# Reshaping an antibody against a DUF982 protein

The surface we are looking at is mostly helical. One stretch offers a lysine, an aspartate, a small hydrophobic patch and a glutamine, with a histidine in the loop just beyond. A second stretch, near the C-terminus, offers isoleucines, an arginine and a threonine. Both belong to a DUF982 domain-containing protein from the Rhizobium/Agrobacterium group. Our binder, an antibody Fv, covers the first mainly with its heavy chain and the second mainly with its light chain.

Here is the target: MFRRYVRDYDLPLLGGDMDMCQKVFDIVCAQLHIEAGSELESRLAANIIQFYKQGFPSEPQLMIMARTVAIS

And here is the starting design: VH: QVQLVQSGAEVKKPGSSVKVSCKASGYTFNDFAIEWVRQAPGQGLEWMGIIVPKRGTTDYNQRFKGRVTITADESTSTAYMELSSLRSEDTAVYYCARPKKDGKGAFELWGQGTLVTVSS VL: DIVMTQTPLSLSVTPGQPASISCRSSQSLVDIYGNILLHWYLQKPGQSPQLLIYELSKRASGVPDRFSGSGSGTDFTLKISRVEAEDVGVYYCMQFFSSPTTFGQGTKLEIK

The two are predicted to dock like this:
Amino acid sequence: MFRRYVRDYDLPLLGGDMDMCQKVFDIVCAQLHIEAGSELESRLAANIIQFYKQGFPSEPQLMIMARTVAIS
Amino acid sequence: QVQLVQSGAEVKKPGSSVKVSCKASGYTFNDFAIEWVRQAPGQGLEWMGIIVPKRGTTDYNQRFKGRVTITADESTSTAYMELSSLRSEDTAVYYCARPKKDGKGAFELWGQGTLVTVSS
Amino acid sequence: DIVMTQTPLSLSVTPGQPASISCRSSQSLVDIYGNILLHWYLQKPGQSPQLLIYELSKRASGVPDRFSGSGSGTDFTLKISRVEAEDVGVYYCMQFFSSPTTFGQGTKLEIK
């Protein structure tokens, strides 16, 4: 669940884009079989949040970056 | 024993809809995505979309947006792909596929395919 | 969308001879960590596609070592060192770098 990695002070920044971030997180976890509660899951969530905050990426851009992080 | 088994062949008229099922067995359904790929006769492979069964999250190839709906039923370990407003060019074999664990998106497991023929 | 272009579209090979299939992408498939997000499938006559090579060069389970994949950036090659009758079918490259996932148009391999 992506939401559990979002800190309260980041909620306003994500706003309506929470659904986009959650979508990207869900898809990448399922395509790469990332185990729930794993270190990789938490790292993916953290990087999705950071990518969003740095540049407000489009969903396709966020997907590319998320896949790249999950694979590494 | 690990397999994806699809519903049988269908013949449809233009303008109608088709719903193809894909039943997973031998693994935990919610742990993997199910993705859909089609192949027109004598043609190559075309990705249609994905579902994450755990949350029902979907994404679609924009080429099909508005006509494709992918769903999943966790209780039966079955995914569905529905294609509406059928045209003759939608005649194809439709596959469901599952990614390889640690395979960077490679499709390791494929259903047997479902031929959908659209003719008047 | 990333366009994947295969050459040749068809080849006919004498058993025991090598074969080489090229796949070119419209943009780099290399991520910032150097991973190459390219996969190969074989679709034998009348069958579903089967995974052949993943992550550029890793053979899927049960795939003989006469199959190898290589490449860089936008240019990728599948090689079969000695073609056998069971290798007949259509070979597809696929990219996982961006959505939507896209395939090459296929290369049909036939035995002479």

Every structure here is predicted, and every binding outcome is inferred from those predictions without any measurement. Antibody residues carry the prefix H: or L: and are numbered sequentially along each chain. Unprefixed residues, such as histidine H33, are the target's. We compare each candidate with the baseline, the best design so far.

## H:E35H/H:K101T

We begin with two heavy-chain mutations. H:E35 in CDR-H1 hydrogen-bonds to Q31, while H:K101 in CDR-H3 rests against H33. Replacing them with histidine and threonine is predicted to weaken binding greatly. The antibody cannot be placed reliably, so we have no new contacts to read. Losing the bond to Q31 is a plausible cause, but either mutation could contribute.

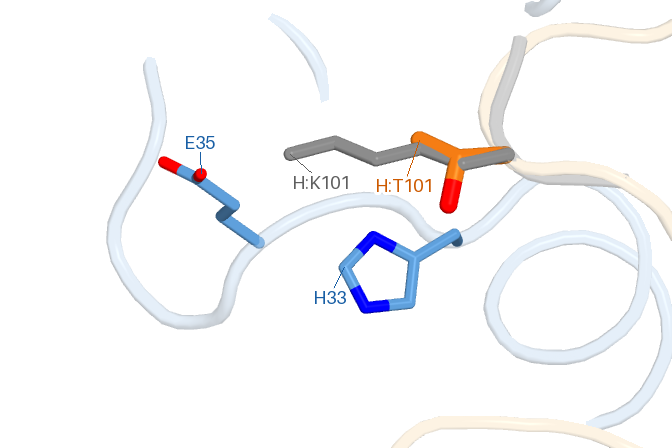
H:K101T, overlaid on the baseline pose near target H33 and E35, with the old side chain gray, the new one orange and target residues blue. These views use one predicted model apiece and draw its polar contacts as dashes; the discussion ignores those that don't recur across predictions.

## H:A33D

H:A33 in CDR-H1 touches A30 and Q31, and shares a backbone hydrogen bond with A30. Aspartate here is predicted to be strongly deleterious. Again, no dependable pose emerges. A carboxylate so close to the target probably sheds water without finding a compensating partner.

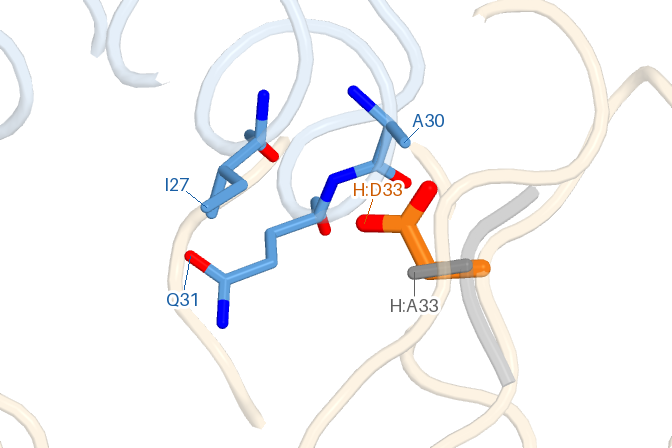
H:A33D, overlaid on the baseline pose beside I27, A30 and Q31.

## L:L56A

This candidate shortens a CDR-L2 leucine that has no consistent target contact. The mutation is predicted to be neutral. Alanine makes no consistent contact either, and L:I32 loses touch with T68 at no apparent cost. We keep the starting design.

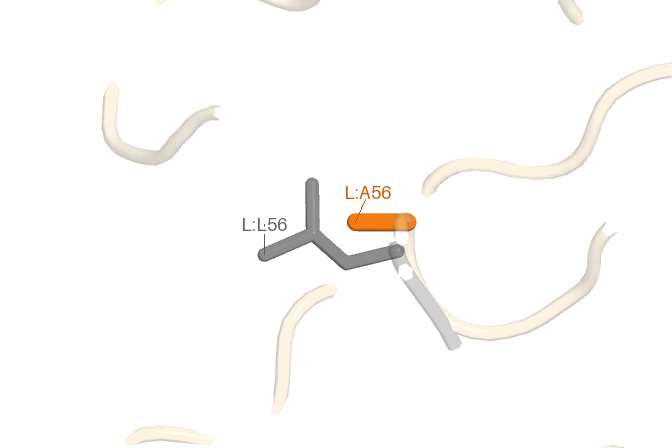
L:L56A, with no target residue close enough to show.

## H:D31S/H:A33S

Now two serines enter CDR-H1. H:D31 only grazes A30 and H33, whereas H:A33 sits against A30 and Q31 with its backbone bond. Predicted affinity increases, and the pair joins the baseline.

H:S31 remains peripheral, and H:S33 touches A30 without the backbone bond or the Q31 contact. These contacts do not explain the gain. Removing a charge at the rim may help, but we cannot separate the two mutations.

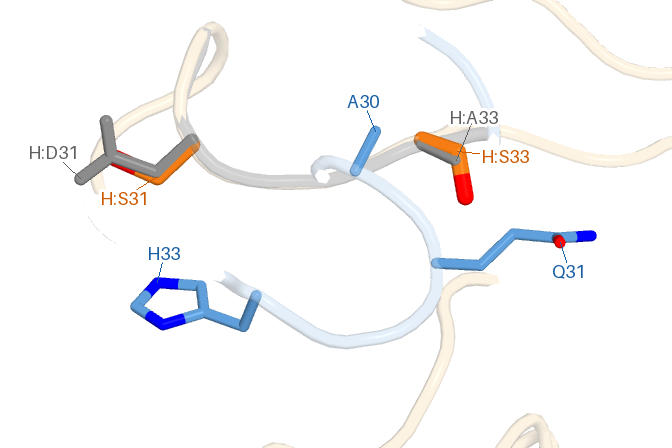
H:D31S/H:A33S beside A30, Q31 and H33.

## H:F32R/L:F96L

Here we replace two phenylalanines. H:F32 in CDR-H1 leans on H33. L:F96 in CDR-L3 spans Q31, L32, R67 and I71, and makes a backbone hydrogen bond to R67. This candidate is far less likely to bind, by the model.

H:R32 keeps the H33 contact and adds a hydrogen bond, but L:L96 reaches only R67, and H:D59 loses I27. Leucine may be too small to bridge the two stretches as the ring does, though the arginine could also be costly.

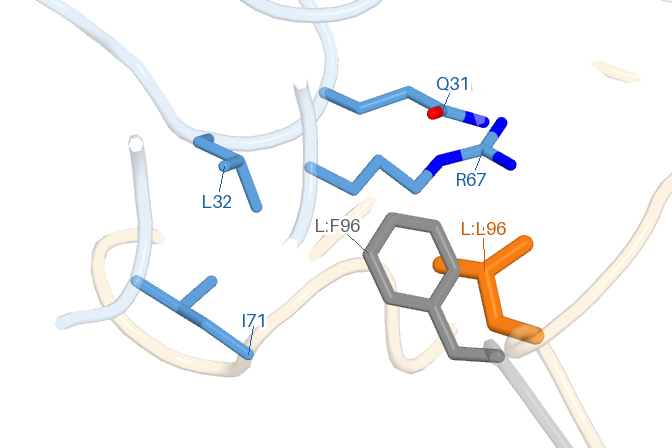
L:F96L with Q31, L32, R67 and I71.

## H:S31N

We return to H:S31, which just brushes A30 and H33. Asparagine is predicted to impair binding. It settles against H33 and H:I50 gains I27, but H:S33 loses A30. The larger side chain may nudge the loop out of position, so added contacts need not mean a better fit. Serine stays.

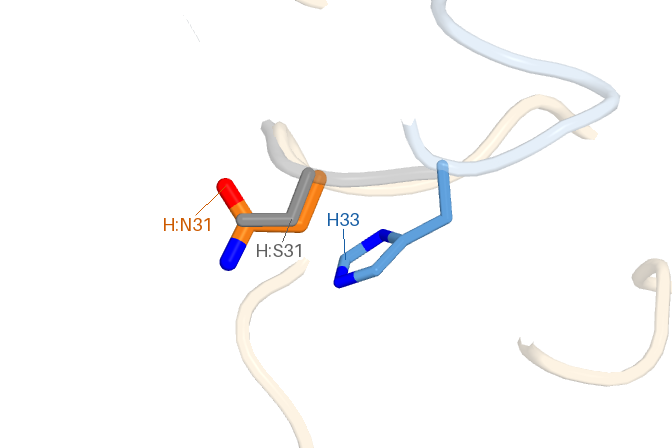
H:S31N next to H33.

## L:L38V

L:L38 in CDR-L1 makes no sustained contact with the target. Valine here is predicted to be beneficial, and we carry it forward. It too stays off the target, so the contacts offer no explanation. Perhaps the shorter, branched side chain changes how the neighbouring loops are supported.

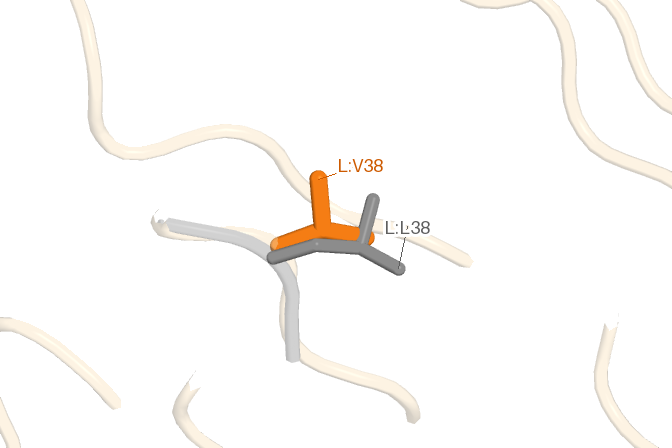
L:L38V, with no target residue within drawing range.

## H:F32Q

Next, polar glutamine replaces the ring of H:F32, which lies against H33. Predicted affinity is essentially unchanged. Glutamine still touches H33, and H:P99 gains a backbone hydrogen bond to that histidine, while H:S33 loses A30 and H:R55 loses M1. These shifts may offset one another, and the position appears not to require an aromatic ring. The baseline stands.

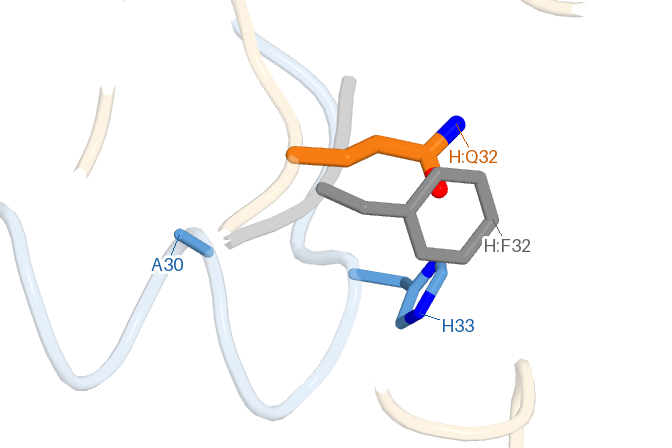
H:F32Q beside A30 and H33.

## H:S33A/H:K104L

This candidate restores alanine at H:S33, which touches A30, and puts leucine at H:K104, a CDR-H3 residue lying on I71. Predicted affinity decreases. Both contacts survive, and the backbone bond to A30 even returns, so the contacts leave the decline unexplained. It could reflect the loss of serine, lysine or both, and we retain the two.

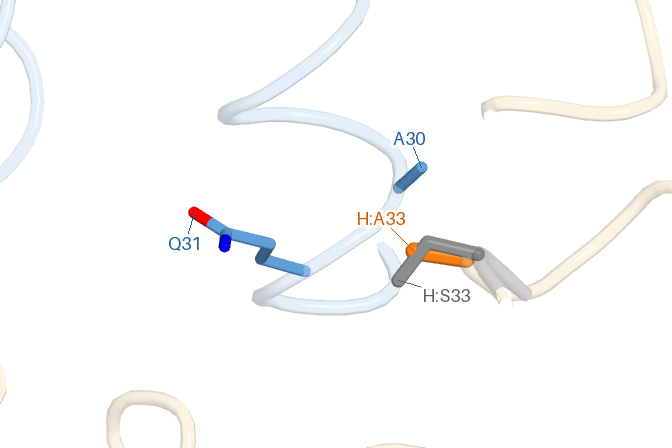
H:S33A near A30 and Q31.

## H:E35L

Now we change H:E35 alone, swapping the hydrogen-bond partner of Q31 for leucine. This is predicted to impair binding severely, and no reliable complex emerges. Leucine's side chain cannot accept a hydrogen bond from the glutamine amide. Together with the earlier histidine candidate, this suggests that glutamate provides an important polar anchor.

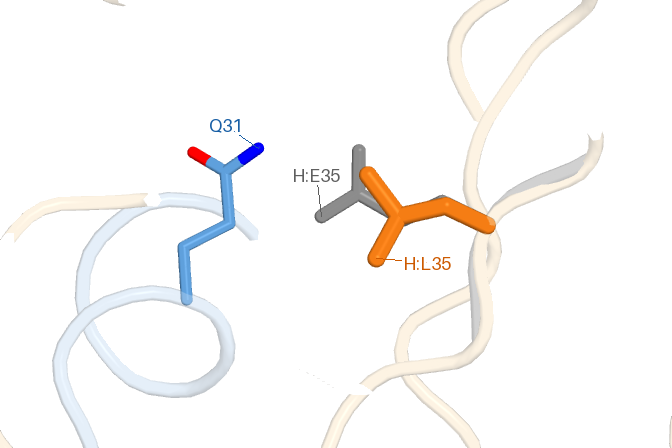
H:E35L, overlaid on the baseline pose next to Q31.

## H:K101G/L:F96L

H:K101 rests on H33, and in this baseline L:F96 touches Q31, L32 and R67, with its backbone bond to R67. Changing them to glycine and leucine is predicted to weaken binding.

Glycine hardly reaches H33, although H:S31 gains a backbone hydrogen bond there. L:L96 again keeps only its packing against R67. Seeing this twice suggests that the ring matters, but neither candidate isolates it.

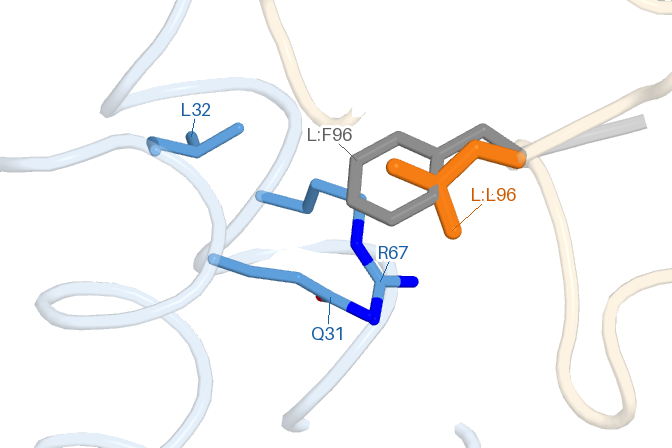
L:F96L with Q31, L32 and R67.

## L:Y33R

L:Y33 in CDR-L1 covers T68 and the terminal S72. With arginine there, the antibody is about as likely to bind, by the model. Arginine keeps T68 but not S72, and L:F96 loses its backbone bond to R67. This edge seems tolerant, perhaps because arginine's long side chain replaces some of the ring's packing. We keep tyrosine.

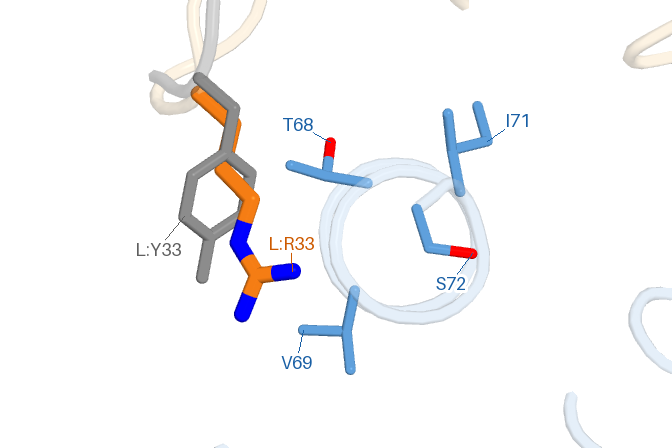
L:Y33R near T68, V69, I71 and S72.

## H:F32L

We come back to H:F32 and its contact with H33, this time with leucine. The mutation is predicted to strengthen binding and enters the baseline. Leucine holds the H33 contact, while H:S33 gains the backbone hydrogen bond with A30. A more compact hydrophobic side chain may let the loop seat more closely against the helix.

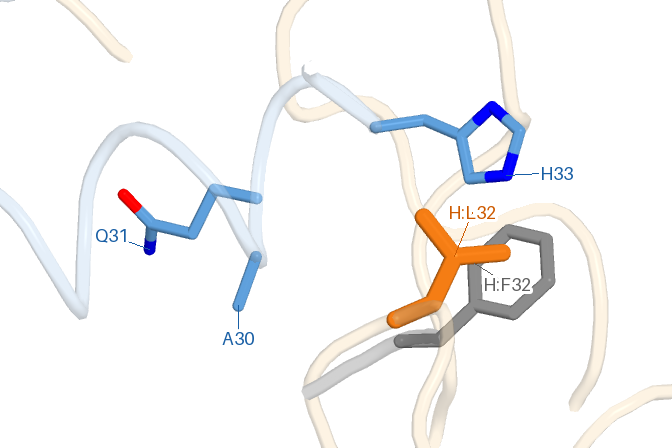
H:F32L beside A30, Q31 and H33.

## H:L32Y/L:D31N

Here tyrosine replaces H:L32, against H33, and asparagine replaces L:D31, which meets T68 from CDR-L1. The pair is predicted to be deleterious. Both contacts persist and L:I32 regains T68, but the backbone bond between H:S33 and A30 disappears. A bulky ring may undo the closer seating, although removing the light-chain charge could matter too.

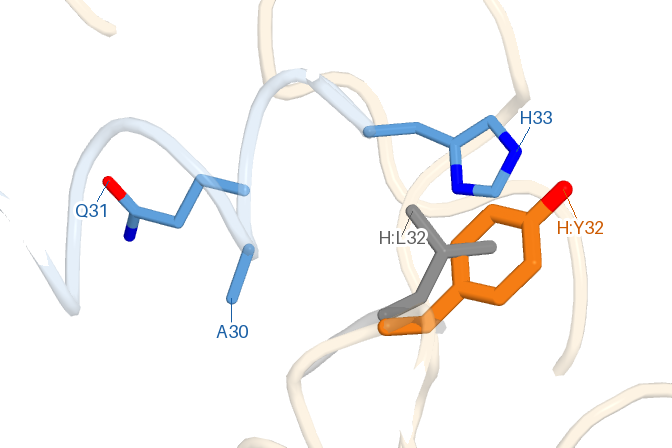
H:L32Y with A30, Q31 and H33.

## H:S33Q

H:S33 lies against A30 and bonds to it through the backbone. With glutamine in its place, predicted affinity decreases sharply. Glutamine touches A30 and H33 and hydrogen-bonds to the histidine. H:E35 also gains packing against Q31, as do H:I50 and H:T57 against I27. Yet the backbone bond is gone, and H:L32 loses H33. The longer side chain probably displaces its neighbour, consistent with a site that suits small residues.

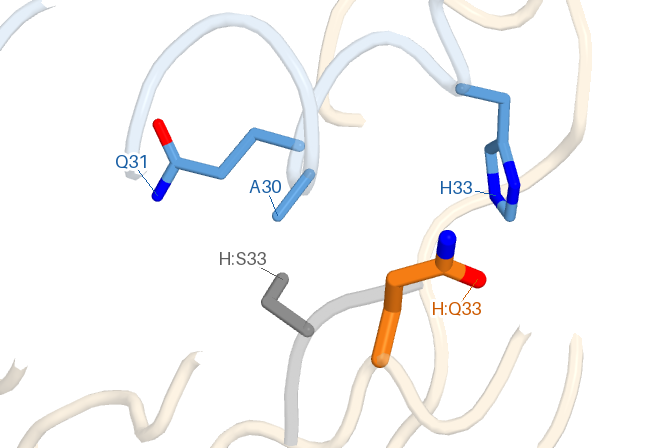
H:S33Q among A30, Q31 and H33.

## H:D31S/H:F32L/H:A33S/L:L38V

The best design combines these four mutations and is far more likely to bind than the start, by the model, with a confidently predicted interface.

Here is its sequence: VH: QVQLVQSGAEVKKPGSSVKVSCKASGYTFNSLSIEWVRQAPGQGLEWMGIIVPKRGTTDYNQRFKGRVTITADESTSTAYMELSSLRSEDTAVYYCARPKKDGKGAFELWGQGTLVTVSS VL: DIVMTQTPLSLSVTPGQPASISCRSSQSLVDIYGNILVHWYLQKPGQSPQLLIYELSKRASGVPDRFSGSGSGTDFTLKISRVEAEDVGVYYCMQFFSSPTTFGQGTKLEIK

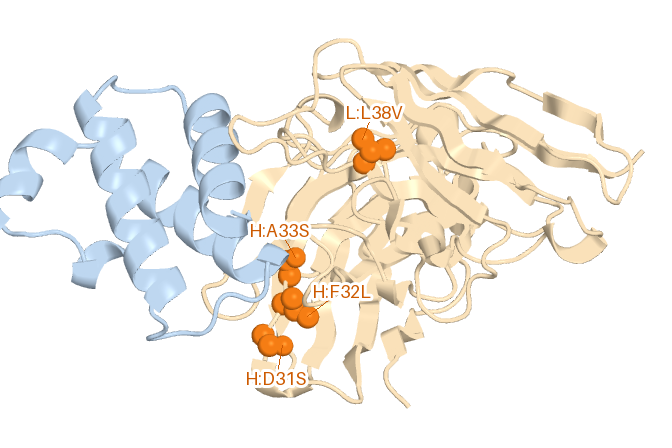
The final complex, with the target pale blue, the binder pale orange and side chains that differ from the start as orange spheres.

So what does this target want? Around Q31, the predictions favor a hydrogen-bonding glutamate, H:E35, and, on less direct evidence, the broad ring of L:F96. Along A30 and H33, they favor a compact CDR-H1: small H:S31, aliphatic H:L32 and small H:S33. Away from the contact surface, they prefer L:V38 to leucine.

The modelled interface also rests on salt bridges from H:R55 to D26 and H:D59 to K23, and on hydrophobic packing of H:V52 against I27, L:F97 against I64 and L:L37 against I71. No candidate tests those positions.

The predictions argue against removing the polar partner of Q31, putting a charged or long side chain in place of H:S33, and probably shrinking L:F96. On this surface, they appear to reward a well-seated loop more than extra contacts.